# Side chain changes in a minibinder against a DUF2513 protein

The starting design was a 74-residue minibinder that lay against its target mainly through an N-terminal loop and its first helix. The target was a DUF2513 domain-containing protein from Gammaproteobacteria. All structures here were predicted, and the binding verdicts were computed from them, not measured.

Target sequence: MRIDYDEMKKILNIFLDSPHAFITLKDTGILEVNDEQEEILLFTLLLMVENGLISNDELETGSPSCIGIHMTNSTPRVNSARKIRLTQNGHDFASALAQKPILERIKKEFADAPFDVVKDVSKSMLAKFFKDKLGLE

Starting binder: SLNANYTPRDWKNASRGLLFAGRFMRAVKAREAAQPGGAPLSPEEKLRLHNELMKEFLKEVAVEDAAEEAEEQQ

Structure prediction before any mutation:
Amino acid sequence: MRIDYDEMKKILNIFLDSPHAFITLKDTGILEVNDEQEEILLFTLLLMVENGLISNDELETGSPSCIGIHMTNSTPRVNSARKIRLTQNGHDFASALAQKPILERIKKEFADAPFDVVKDVSKSMLAKFFKDKLGLE
Amino acid sequence: SLNANYTPRDWKNASRGLLFAGRFMRAVKAREAAQPGGAPLSPEEKLRLHNELMKEFLKEVAVEDAAEEAEEQQ
């Protein structure tokens, strides 16, 4: 499955639009989507936690269990009340994808690039975007 | 890659976990809406509801797994 950057932006905005520092899996809508949308949303959430964009309330990241999704448990187990947050890397990436020119360039020119490359390039694009907007060089 | 870390069975297990979590959330909302003033369920009431729903859900899982195993042996 390819990375869906529009879906990732939607998820990042759920965190940003919350008046609270933490949300839960319930707040992402993953419990109320159809099977096709569930797979896309789950894949995107797993990619985000794997890449350290989201963490739990103990600042743990890197595995799905950190956000309450237990992939390899012997019985089906999801903790939909686990408190989750954007990390600093998550906030930085959200700021980049909030800029439509950056999002569109990522989707057009970096669709098949490794996600680590996309993260680094988005940081540089964001810095340049704000320098240009403020008249700095 | 994310796909390299998890098997199709792991993905199925996650999807089942999400399905149950959704059922529980909707059952809690329905029970609270039926209470006078929409009062929240107590922790004890939530736990009882969770265990009842999980018991039924695991029966469904067992039936699905048995049916899939029978198809694989045909």

Binder Leu2 and Trp11 covered a hydrophobic patch around target Leu46, while binder Leu18 settled among target Ile30, Leu31, Leu42 and Val78. The starting design was the first working design. Below, changed residues are always the binder's, and the partners they touch are the target's.

## Variant 1

The changes were serine 15 to arginine, arginine 16 to isoleucine and leucine 18 to phenylalanine. Ser15 had hydrogen-bonded to Glu38, Arg16 had touched Pro76, and Leu18 had filled its hydrophobic site. Predicted binding was much weaker, with no reliable pose. Extra bulk at 15 and 18 may have crowded the interface.

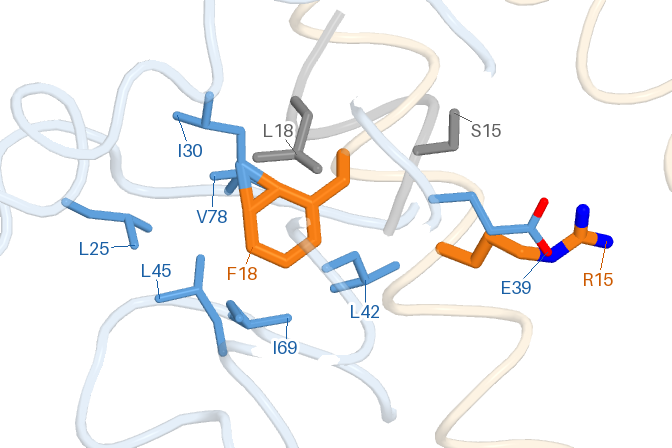
Leucine 18 to phenylalanine and serine 15 to arginine (old gray, new orange), near target Ile30, Leu42 and Val78 (blue). The close-ups each come from a single predicted structure, whose polar contacts are dashed; the discussion ignores those that don't recur across predictions.

## Variant 2

This variant took asparagine 13 to tryptophan, alanine 14 to tyrosine and leucine 18 to isoleucine. Asn13 had hydrogen-bonded to the backbone of His70, Met71 and Asn73, Ala14 had touched Met71, and Leu18 had reached Leu31 and Val78. Predicted affinity decreased sharply. Both aromatics found packing partners, but apparently not enough to replace Asn13's hydrogen bonds and the Leu31 and Val78 contacts that Ile18 missed.

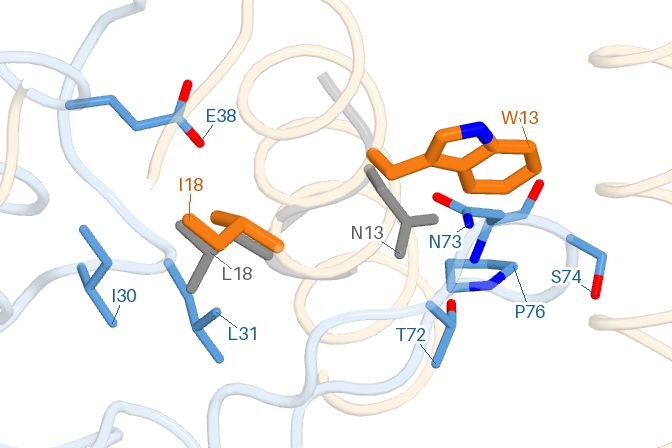
Leucine 18 to isoleucine and asparagine 13 to tryptophan, with target Ile30, Leu31 and Asn73.

## Variant 3

Changing tyrosine 6 to phenylalanine and serine 15 to aspartate altered residues that had met Pro64 and Met71, and Glu38, respectively. Predicted binding became far weaker, and the binder's placement was uncertain. Asp15 would put a negative charge beside Glu38, a plausible source of repulsion.

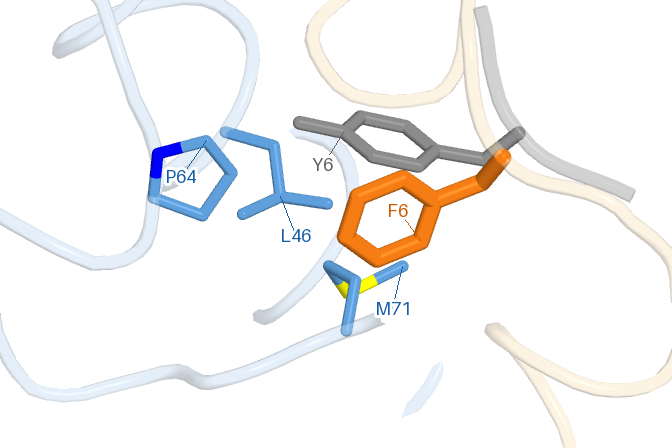
Tyrosine 6 to phenylalanine, overlaid on the earlier pose, near target Pro64 and Met71.

## Variant 4

Here the changes were tyrosine 6 to methionine, serine 15 to aspartate and alanine 70 to glutamate. Tyr6 had rested on Pro64 and Met71, Ser15 had bonded to Glu38, and Ala70 had no steady partner. Predicted affinity decreased steeply. No dependable pose emerged, and Asp15 was again a suspect.

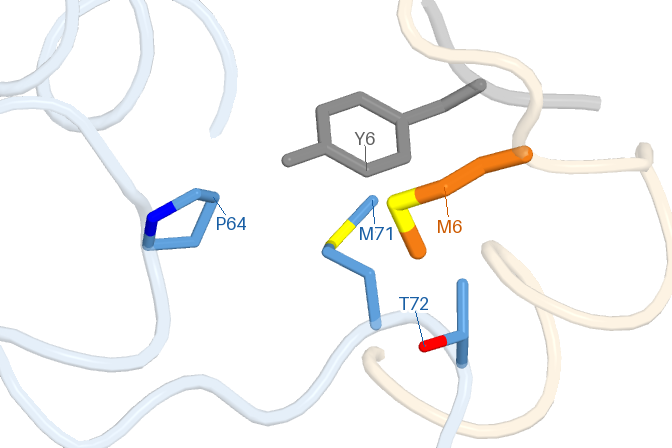
Tyrosine 6 to methionine, overlaid on the earlier pose, near target Pro64, Met71 and Thr72.

## Variant 5

Next came alanine 21 to phenylalanine, glycine 22 to alanine and arginine 26 to lysine. Ala21 had packed against Leu31 and Val78, while the others only grazed Leu31. Predicted binding was far weaker, without a trustworthy pose. Perhaps the added volume held the helix off Leu31.

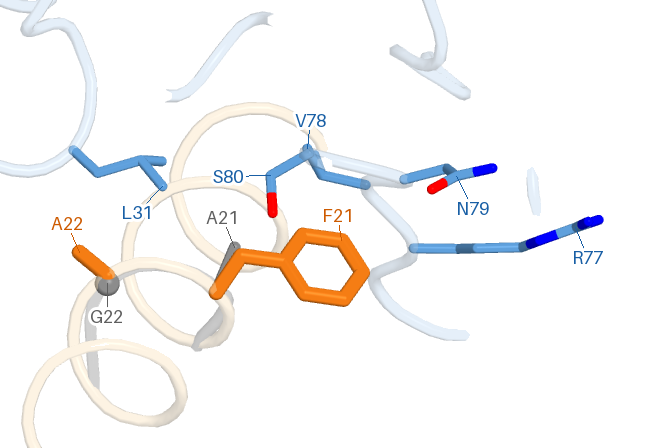
Alanine 21 to phenylalanine and glycine 22 to alanine, overlaid on the earlier pose, near target Leu31 and Val78.

## Variant 6

The changes were tyrosine 6 to leucine, at the Pro64 and Met71 contact, and asparagine 13 to threonine, at the backbone hydrogen bonds. A large decrease in predicted affinity followed, and the pose was unresolved. Threonine may be too short to replace asparagine's amide.

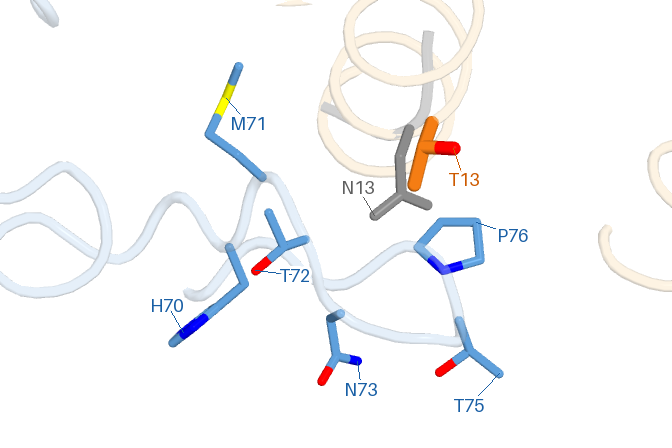
Asparagine 13 to threonine, overlaid on the earlier pose, beside target His70, Met71 and Asn73.

## Variant 7

This one combined tryptophan 11 to phenylalanine, alanine 21 to leucine and glycine 22 to valine. Trp11 had spanned Leu42, Phe43, Leu46 and Met71, and the other two had sat by Leu31. Predicted binding was much weaker, with no convincing placement. A smaller ring might underfill the patch, and valine might crowd Leu31.

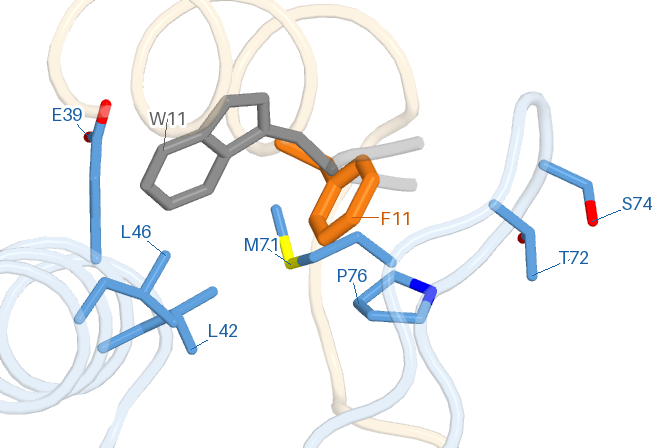
Tryptophan 11 to phenylalanine, with target Leu42, Leu46 and Met71.

## Variant 8

The changes were leucine 18 to valine and alanine 21 to threonine, both at residues touching Leu31 and Val78. Predicted affinity decreased greatly. Thr21 added a hydrogen bond to Val78's backbone, but Val18 kept only Ile30 and Glu38, probably leaving the site underfilled. Binder Lys29 also approached the like-charged target Lys26.

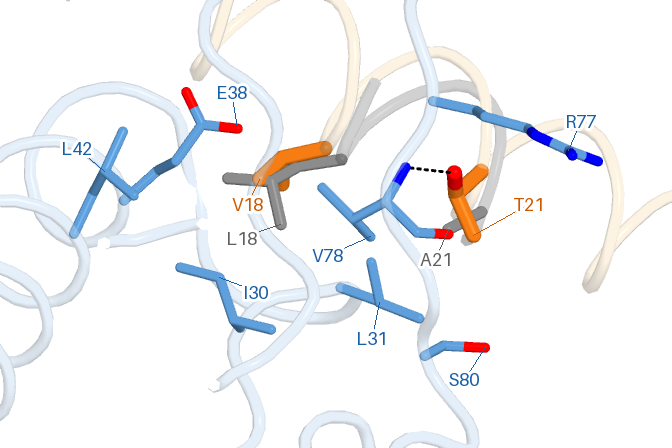
Leucine 18 to valine and alanine 21 to threonine, with target Ile30, Leu31 and Val78.

## Variant 9

This variant took asparagine 3 to glutamine, tyrosine 6 to phenylalanine and glycine 22 to alanine. Asn3 had touched Phe43, Tyr6 had touched Pro64 and Met71, and Gly22 had brushed Leu31. Predicted binding came out far weaker. Without a reliable pose, contacts could not explain it, though every enlargement of Gly22 had now fared poorly.

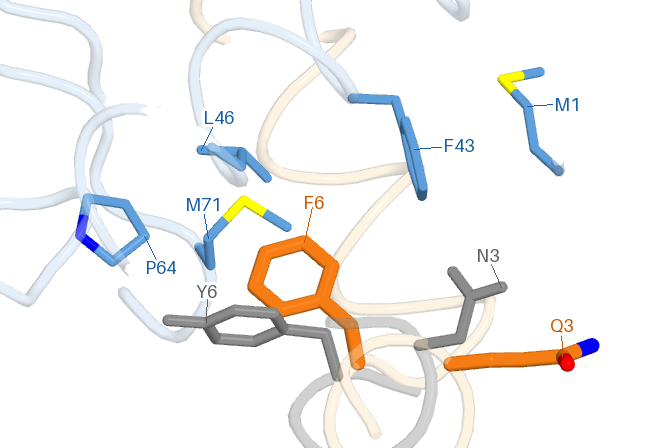
Tyrosine 6 to phenylalanine and asparagine 3 to glutamine, overlaid on the earlier pose, near target Phe43 and Met71.

## Variant 10

The changes were arginine 16 to leucine, alanine 21 to aspartate and methionine 25 to phenylalanine. Arg16 had touched Pro76, Ala21 had met Leu31 and Val78, and Met25 had lain across Lys26, Leu31 and Glu32. Predicted affinity decreased heavily. The model settled on no clear pose, leaving the cause open.

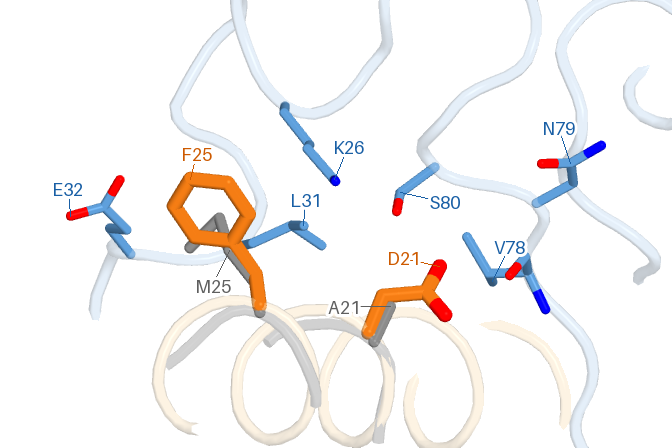
Alanine 21 to aspartate and methionine 25 to phenylalanine, overlaid on the earlier pose, near target Lys26, Leu31 and Val78.

## Variant 11

Next were leucine 2 to methionine, asparagine 3 to phenylalanine and alanine 21 to glutamate. Leu2 had touched Leu46, Leu47 and Glu50, Asn3 had met Phe43, and Ala21 had faced Leu31 and Val78. Predicted binding was stronger, and this became the working design. Met2 reached Phe43 and bonded to Glu50 through its own backbone, while Phe3 gave Phe43 an aromatic partner. Glu21 kept alanine's contacts and hydrogen-bonded to Ser80's side chain and backbone. Better hydrophobic coverage and this polar anchor may both have helped.

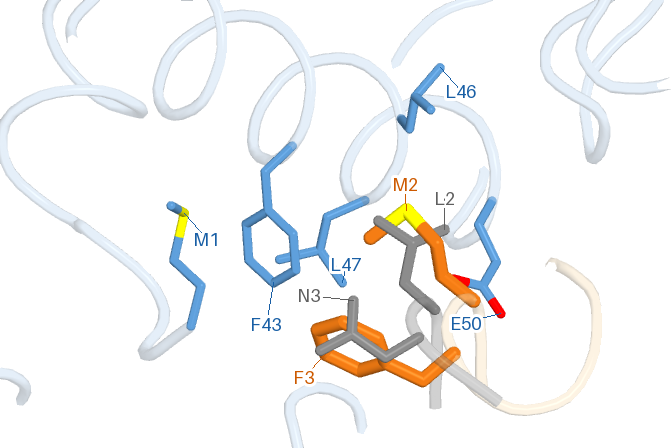
Leucine 2 to methionine and asparagine 3 to phenylalanine, with target Phe43, Leu46, Leu47 and Glu50.

## Variant 12

The changes were leucine 18 to isoleucine, within the site around Leu31, and phenylalanine 57 to aspartate, where the second helix had touched Pro76. Predicted affinity decreased substantially. Ile18 lost Leu31, Leu42 and Val78, and Asp57 found no steady partner. Lost hydrophobic packing was the likely cost.

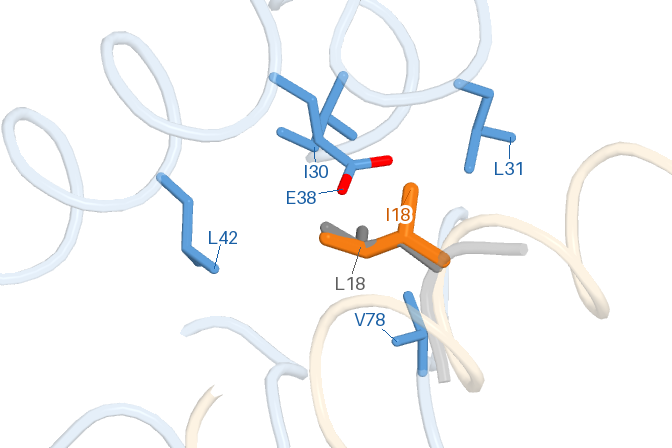
Leucine 18 to isoleucine, with target Ile30, Leu31, Leu42 and Val78.

## Variant 13

This variant paired aspartate 10 to methionine with phenylalanine 57 to leucine. The old residues had touched Met71 and Pro76, respectively. Predicted affinity increased, and both changes entered the working design. Met10 extended along Met71, Thr72 and Asn73, Leu57 retained Pro76, and binder Thr7 gained a hydrogen bond to Asn73. An uncharged, flexible chain probably suited this loop better than a carboxylate.

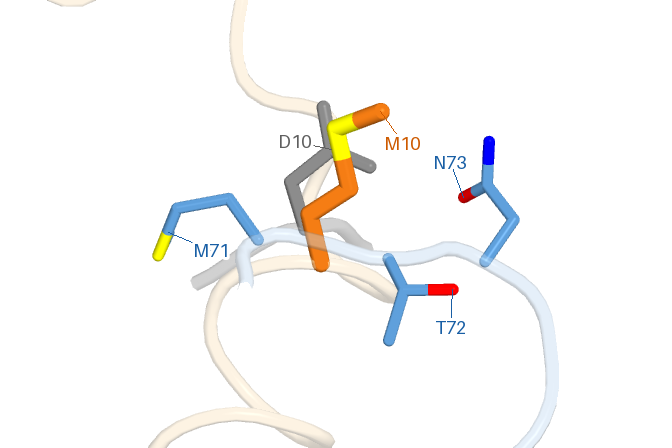
Aspartate 10 to methionine, with target Met71, Thr72 and Asn73.

## Variant 14

Here the changes were glycine 17 to tyrosine, leucine 18 to histidine and glutamate 21 to alanine. Gly17 had skimmed Pro76, Arg77 and Val78, Leu18 had occupied its hydrophobic site, and Glu21 had bonded to Ser80. Predicted binding was much weaker, with no credible pose. Crowding at 17, polarity at 18 or losing the Ser80 bonds could each have contributed.

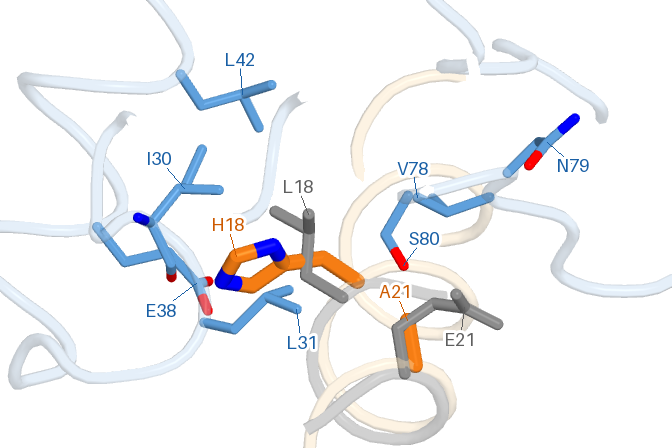
Leucine 18 to histidine and glutamate 21 to alanine, overlaid on the earlier pose, near target Leu31, Val78 and Ser80.

## Variant 15

The changes were tyrosine 6 to phenylalanine, methionine 54 to tryptophan and valine 61 to isoleucine. Tyr6 had touched Pro64 and Met71 and by now hydrogen-bonded to Glu50. Met54 had only grazed Pro76, and Val61 had no steady partner. Predicted binding was stronger, so all three were carried forward. Trp54 covered Thr75 and Pro76, and Ile61 reached Pro76 as Leu57 left it, plausibly improving the packing there. Phe6 lost Glu50, which bonded to binder Ser1 and Met2 instead. Its presence here suggests that Phe6 alone did not explain variants 3 and 9.

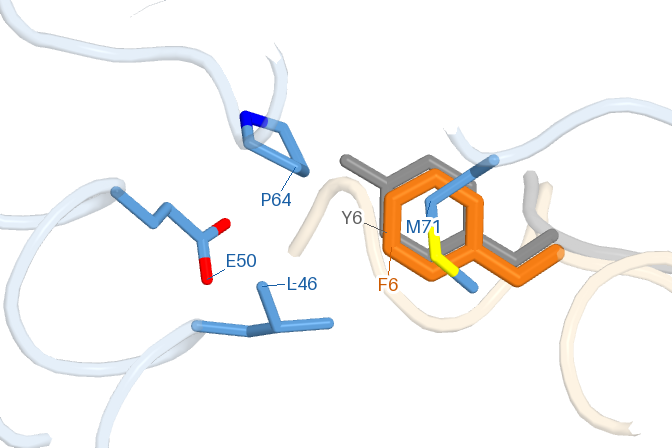
Tyrosine 6 to phenylalanine, with target Glu50, Pro64 and Met71.

## Variant 16

This variant took phenylalanine 6 to asparagine, glutamate 21 to glutamine and isoleucine 61 to valine. Phe6 had touched Pro64 and Met71, Glu21 had bonded to Ser80, and Ile61 had met Pro76. Predicted affinity decreased sharply. Asn6 lost Pro64 and Val61 lost Pro76. Gln21 still bonded to Ser80's side chain, so reduced packing seems the likelier cause.

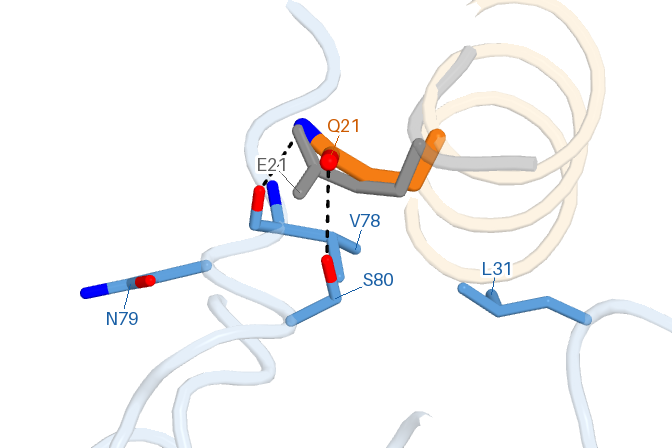
Glutamate 21 to glutamine, with target Leu31, Val78 and Ser80.

## What this target wants

Variant 15 was the best design, carrying the changes from variants 11, 13 and 15. Its modelled interface was confident, and its predicted binding was far stronger than the starting design's.

Final binder: SMFANFTPRMWKNASRGLLFEGRFMRAVKAREAAQPGGAPLSPEEKLRLHNELWKELLKEIAVEDAAEEAEEQQ

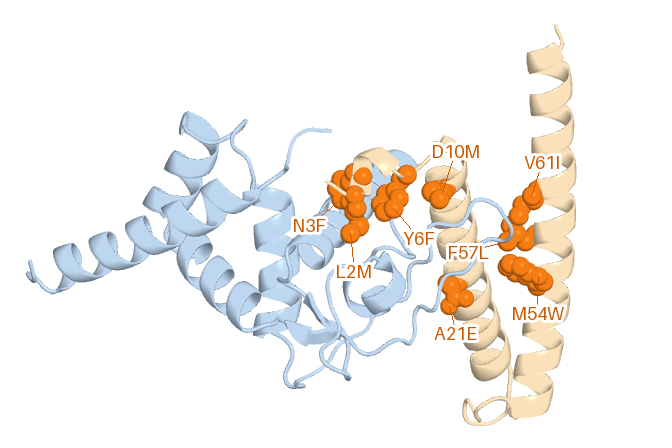
The final complex, with target pale blue, binder pale orange and changed side chains as orange spheres.

No change was tested alone, so individual credit remains an inference. The predictions favor hydrophobic binder residues over the target's nonpolar surfaces: Phe3 and Trp11 on the Phe43 and Leu46 patch, Met2 and Phe6 by Pro64, Met10 along Met71, Leu18 between Ile30, Leu31 and Val78, and Trp54 and Ile61 on Pro76. They also favor polar binder residues where partners are available: Asn13 for the loop backbone around Asn73, Ser15 for Glu38 and Glu21 for Ser80.

The predictions argue against replacing binder Leu18, even with isoleucine or valine, against enlarging Gly17 or Gly22, and against putting a charged residue at position 15, beside target Glu38.